# Mutating a minibinder against a Roseimaritima DUF4174 protein

The target was a DUF4174 domain-containing protein from Roseimaritima, possibly a single domain of it.

Target sequence: MSDPNAFQPVLVIVDGAPALWRLSEPVEGSQSDGGALALAVFSDAERANQYGQSELGAGRFRIETPDPQVTVRVLAACVQQGVAVAVLNPTGTTAGRAFDLKAILRRVREQLRAGEPLQF

Starting 71-residue minibinder: NILKEFPLDPGGIGFARLELEDGEVVIRFYLRVKKNVLEFEDKIPASSPNLKEKIDKHIKNQEKIFRIIMN

A model of the two together, with the target as the first chain:
């Protein structure tokens, strides 16, 4: 059953990479390294655009809605860089739900190994 | 127009294909798991300095990505 606050992979791209957001407090169970950076994800393009305009400035970002397999590559690249968590709809100092990236990738792996379509 | 295919990991869970298209080296990566085939693409301008080194870096990075996905 899908959680209404489930992972929503609209991304803000800055300098060719997904925008990261600084956590104010450590996430329990996170393997996040000292910098406490999280992947910023958005439920829709409007929220992503508001974030990009407010935090980065016009002309400094691009919005993408990658399909599921490109999303998996993004998540894996984040994990490779030591980013452990995605946060939903960050706005300055607040954000919605946090998602453990390794847990998401584990679920993806289980879907692939079961021969099921890739979906979030 | 260069066409080359090779495996990425021991056990053959992924492979890459190099092509030359419209002045770009296109590197296509494939990961097959059951009936799913994940496909990824990187492009590098064929005129890039240190082209071979850039291609090798893209391949090495994608090998790490596949390991993370399948680990």
């Amino acid at each position: 059953m899908s959680d209404p606050n489930a992972f929503q992979p609209v991304l803000v791209i800055v300098d060719g990479a997904p925008a990261l957001w600084r956590l104010s407090e450590p996430v329990e169970g996170s393997q996040s390294d000292g910098g406490a950076l999280a992947l910023a994800v958005f439920s829709d393009a409007e929220r992503a655009n508001q974030y990009g305009q407010s935090e980065l400035g016009a002309g400094r970002f691009r919005i993408e809605t990658p399909d599921p397999q490109v999303t998996v590559r993004v998540l894996a690249a984040c994990v490779q860089q030591g980013v452990a968590v995605a946060v939903l709809n960050p706005t300055g100092t607040t954000a919605g739900r946090a998602f453990d990236l390794k847990a998401i990738l584990r679920r993806v792996r289980e879907q692939l190994r079961a021969g099921e379509p890739l979906q979030f | 127009n260069i066409l080359k295919e090779f495996p990425l990991d021991p056990g053959g869970i992924g492979f890459a294909r190099l092509e030359l298209e419209d002045g770009e080296v296109v590197i296509r990566f494939y990961l097959r798991v059951k009936k799913n085939v994940l496909e990824f693409e990187d492009k590098i301008p064929a005129s890039s300095p240190n082209l071979k080194e850039k291609i090798d870096k893209h391949i090495k990075n994608q090998e790490k990505i596949f390991r993370i996905i399948m680990n």

The site comprised two helical stretches of the target, Q69 to Q80 and L105 to R113, and the following loop through L118. The binder met it mainly with its fourth strand and its helix. All structures and effects here came from computer predictions, not measurements. Each mutant was compared with the template, the best design up to that point.

## N36Y, V37G, I65N and N71Q

This mutant was predicted to destabilize the complex. Binder I65 had packed against target R73, A76 and A77; asparagine kept only A76 and added a hydrogen bond to Q80. Binder Y36 lost the hydrogen bond to the target's E116 backbone, G37 hardly engaged, and Q71 gained a backbone bond to target R109. Reduced nonpolar packing may have outweighed the new bonds.

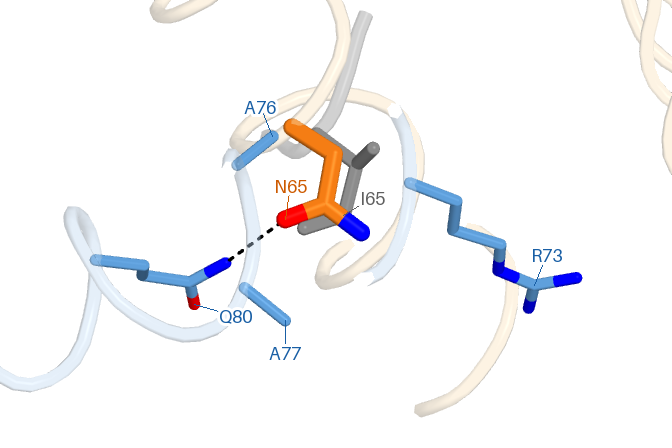
I65N beside target R73, A76, A77 and Q80, with the old side chain gray, the new one orange and target residues blue. Only one of the repeated predictions is pictured each time, with dashes for its possible hydrogen bonds; the text follows the consensus of the predictions, so the two can differ.

## L38Y and I68V

The calculation disfavored this pair. Binder Y38 kept target L112 but lost Q69, and nearby N36 lost its hold on target L112 and E116. Binder V68 retained isoleucine's contacts, so the bulky tyrosine was the likelier cause.

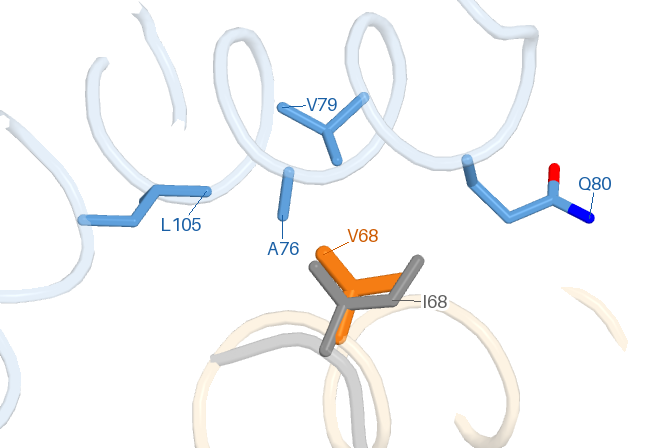
I68V with target A76, V79, Q80 and L105.

## P10Q

P10Q alone was predicted to stabilize the complex and became the template. The binder's loop proline had made no lasting contact, whereas glutamine lay against target R113. Binder L38 also reached target L118, and E41 formed a backbone hydrogen bond to target R73. The longer, more flexible residue may have helped the whole interface settle.

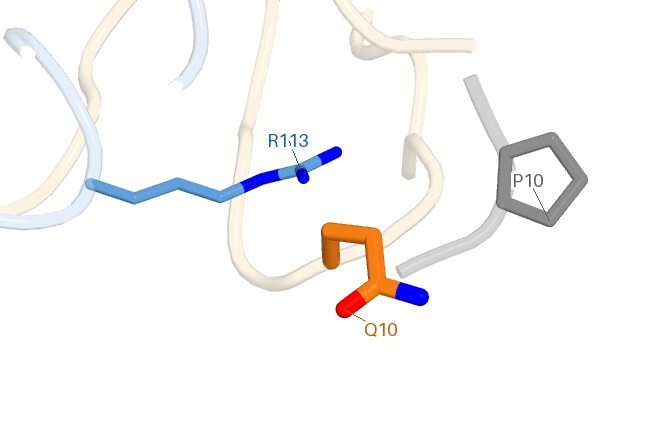
P10Q near target R113, with the old binder overlaid on the new pose.

## N36Q and F40Y

The calculation favored these mutations, and both were carried forward. One methylene longer, binder Q36 hydrogen-bonded to the backbone of target Q111 as well as E116. Binder Y40 preserved the ring's packing on target Q69 and R73 and added a bond to the Q69 backbone. Either could have helped, since each added a polar anchor without sacrificing packing.

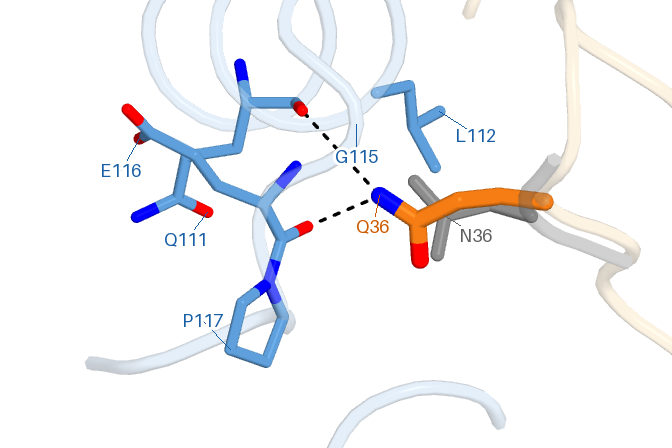
N36Q among target Q111, L112, G115, E116 and P117.

## L38D and E39K

This mutant was predicted to destabilize the complex strongly. Binder L38 had rested on target L112 and L118, which aspartate only grazed, and K39 lost the backbone hydrogen bond to target Q69. The template's bonds to the Q111 and Q69 backbones also disappeared. A carboxylate facing two leucines was probably costly, although its effect was not isolated.

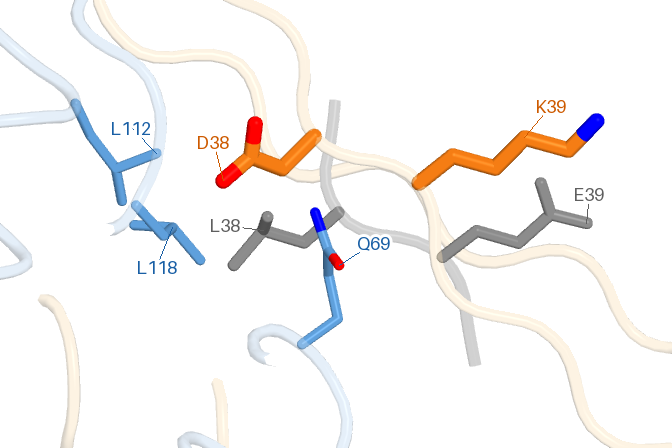
L38D and E39K with target Q69, L112 and L118.

## K35P, Q36M, I68V and N71D

Together these were favored by the calculation and formed the next template. Binder P35 packed against target R113 and G115, where lysine no longer held a contact. Binder M36 gave up glutamine's hydrogen bonds but stayed on target L112 and G115, and V68 kept its helical partners. Binder D71 gained a backbone bond to target R109, and Q10 a hydrogen bond to R113. Evidently position 36 could do without polar bonds, but no single mutation could be credited.

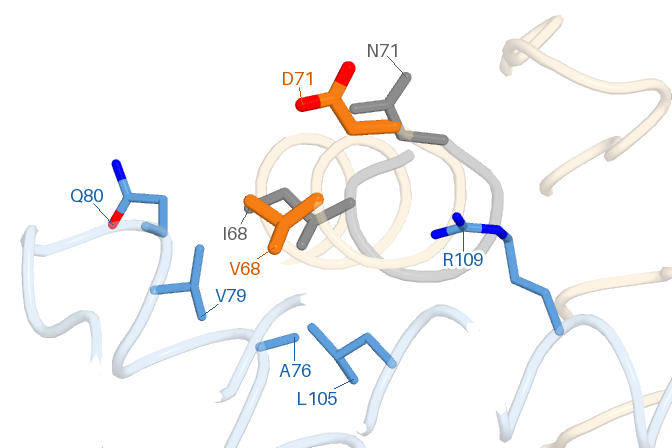
I68V and N71D with target A76, V79, Q80, L105 and R109.

## E39N and Y40W

The predicted stability was essentially unchanged, so the template stayed. Binder N39 retained the backbone hydrogen bond to target Q69. Binder W40, whose indole can also donate a hydrogen bond, reproduced tyrosine's contacts with target Q69 and R73.

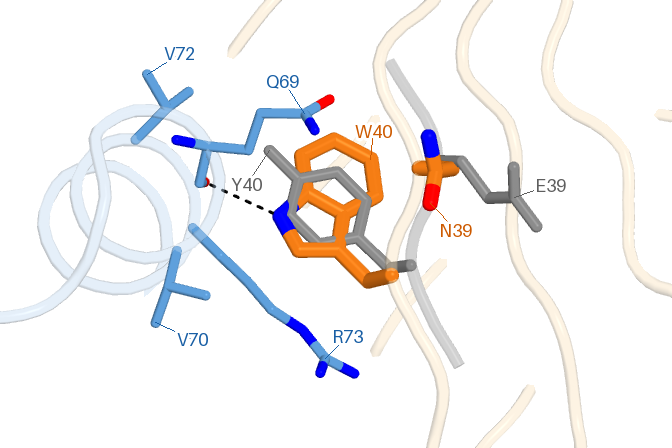
Y40W and E39N with target Q69, V70, V72 and R73.

## P35K and Y40P

The calculation heavily disfavored this pair, and no reliable binding mode emerged. The binder lost the proline that had lain on target R113 and G115, and the ring covering target Q69 and R73. Earlier templates had tolerated K35, which cast more suspicion on a proline within the strand.

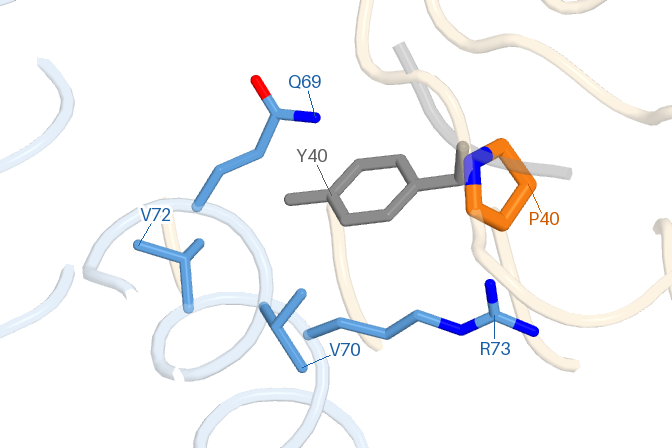
Y40P near target Q69, V70, V72 and R73, overlaid on the template's pose.

## Q10T, L38D, I65Y and M70Y

A large destabilization was predicted, leaving the binder's position uncertain. All four template residues had touched the target: Q10 at R113, L38 at Q69 and L112, I65 at R73 and A77, and M70 at R109. Aspartate again replaced a packing leucine, and tyrosine may have crowded the target helix.

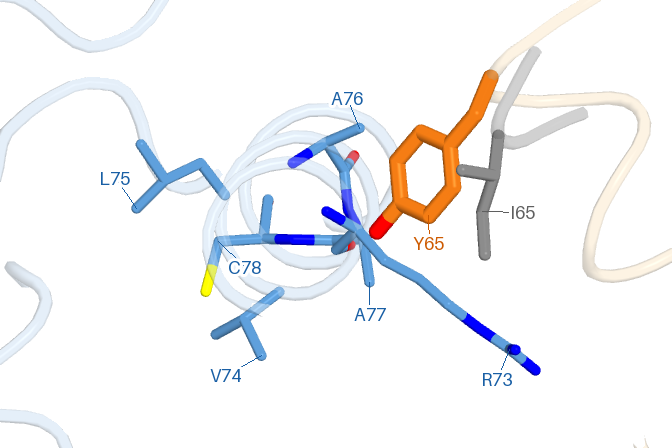
I65Y beside target R73 through C78, overlaid on the template's pose.

## E39D and Q62L

These mutations were strongly disfavored, and the calculation could not place the binder convincingly. Binder Q62 had hydrogen-bonded to target R73, which a leucine side chain cannot do. Binder E39 had bonded to target Q69 through its backbone, but aspartate's poor fit to strands may also have contributed.

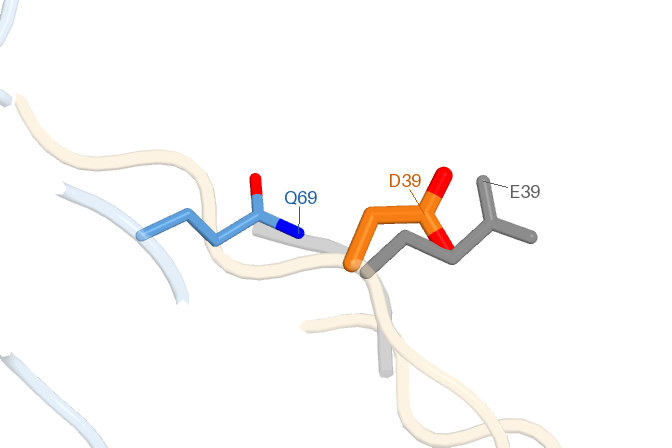
E39D near target Q69, overlaid on the template's pose.

## Q10K, M36K, F66Y and D71Q

This mutant was predicted to destabilize the complex, and it docked differently. Binder K36 left target L112 and G115 for W21, L23, T93 and the R22 backbone. Binder K10 and Q71 lost the bonds to target R113 and R109, while position 66 remained uninvolved. Adding positive charge near those arginines plausibly discouraged the original pose.

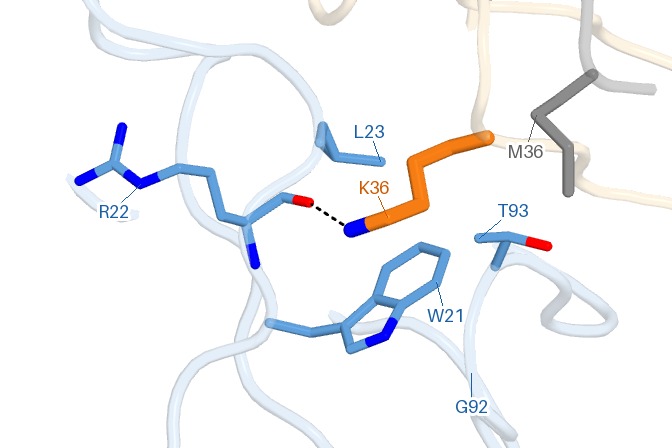
M36K with target W21, R22, L23, G92 and T93, the old binder overlaid on the new pose.

## P35F and D42S

The calculation went sharply against this pair and found no dependable pose. Serine could not replace binder D42's salt bridge to target R73, and phenylalanine may have been too bulky for the spot where proline had met target R113 and G115.

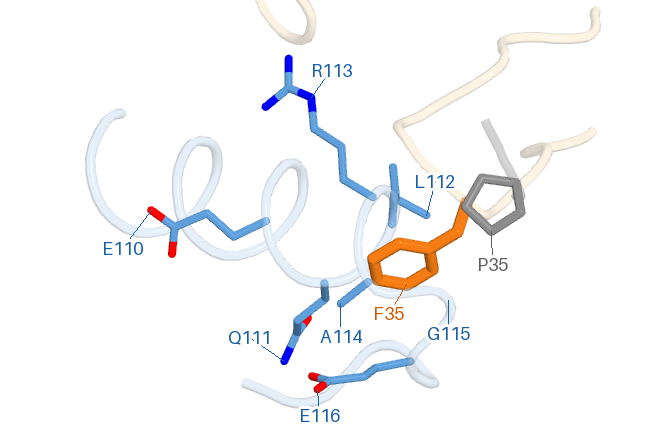
P35F beside target E110 through E116, overlaid on the template's pose.

## V33A, P35K, E41D and Q62P

This combination was predicted to be highly destabilizing, again without a trustworthy pose. It shortened binder V33, which had packed on target L112, removed P35, and altered the marginally involved E41. Proline at binder position 62 eliminated the side chain bonded to target R73 and probably disturbed the helix.

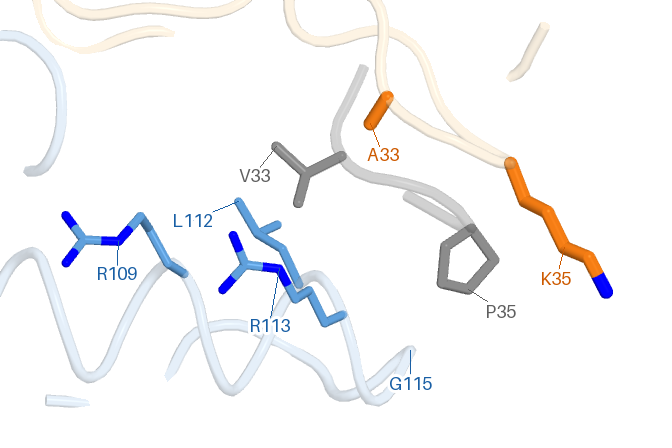
P35K and V33A near target R109, L112, R113 and G115, overlaid on the template's pose.

## K34L and E39G

The calculation was largely indifferent to these mutations, and neither was kept. Binder L34, like lysine, only brushed target L112 and R113. Even glycine at binder position 39 preserved the backbone bond to target Q69, suggesting that the glutamate side chain was dispensable.

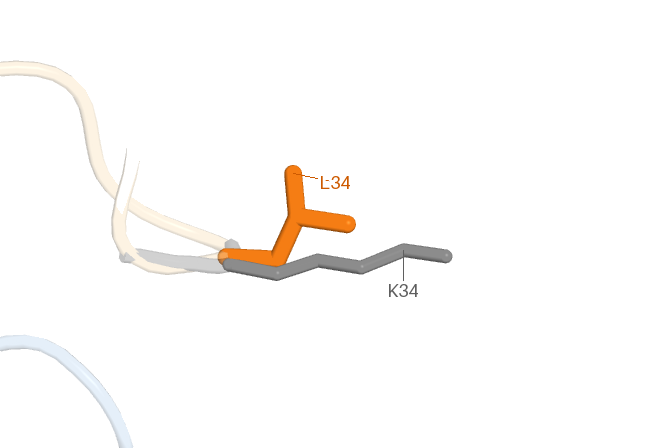
K34L, with no target residue close enough to draw.

## Q10N, S48A, V68T and D71N

Severe destabilization was predicted, and the binding mode became unclear. Binder N10 may have been too short to bond to target R113, while T68 brought a hydroxyl to the patch at target A76 and V79. Binder position 71 lost its charge near target R109; S48 had lain outside the interface.

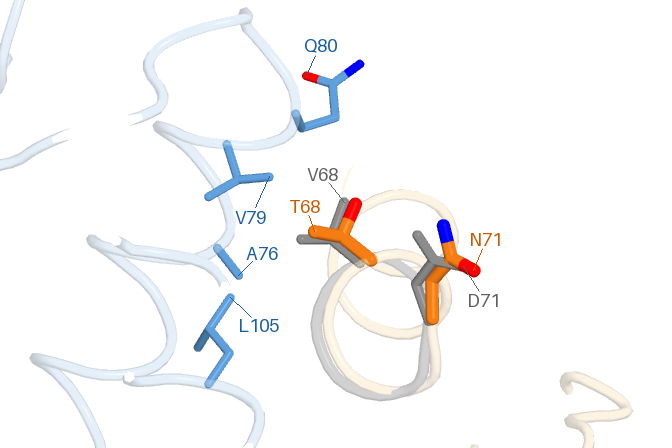
V68T and D71N near target A76, V79, Q80 and L105, overlaid on the template's pose.

## P35K, M36P, E41K and D71N

This mutant was strongly disfavored by the calculation. Binder positions 35 and 36 both detached from the target's L112 to G115 stretch, K41 made no lasting contact, and Q10 lost its backbone bond to target R113. Binder N71 still bonded to target R109. New packing by binder V33 and V37 apparently could not compensate.

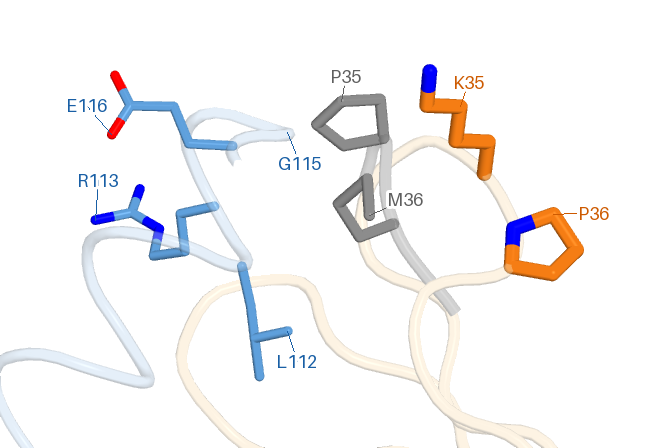
P35K and M36P with target L112, R113, G115 and E116.

## What this target wants from a binder

The best design carried P10Q, K35P, N36M, F40Y, I68V and N71D. It was predicted to form a far more stable complex than the starting binder, with a confidently modelled interface.

Final sequence: NILKEFPLDQGGIGFARLELEDGEVVIRFYLRVKPMVLEYEDKIPASSPNLKEKIDKHIKNQEKIFRVIMD

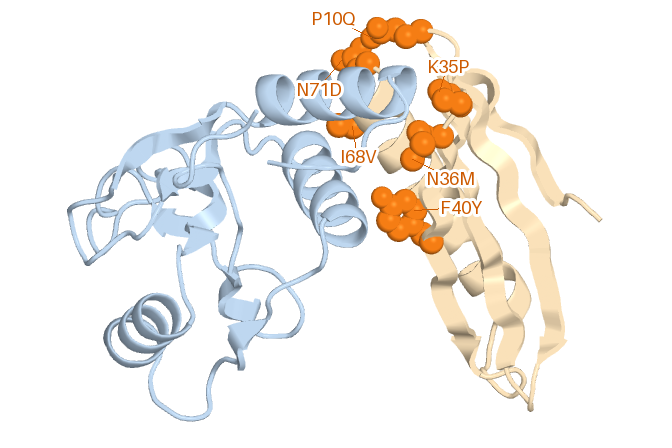
The final complex, with the target pale blue, the binder pale orange and side chains that differ from the start as orange spheres.

The predictions favored nonpolar cover for target L112 and G115, supplied by binder V33, P35, M36 and L38, and aliphatic side chains at binder positions 65, 68 and 69 against the target's V72 to Q80 helix. Binder position 40 suited an aromatic hydrogen-bond donor facing target Q69. The target's arginines had polar partners: binder D42 and Q62 for R73, Q10 for R113, and the C-terminal backbone for R109. Binder positions 34 and 39 tolerated some substitution.

The calculations argued against aspartate or tyrosine at binder position 38, proline in the contacting strand or helix, added positive charge near the arginines, and loss of their polar partners. Only P10Q was tested alone, so the other preferences remain inferences from combined mutations.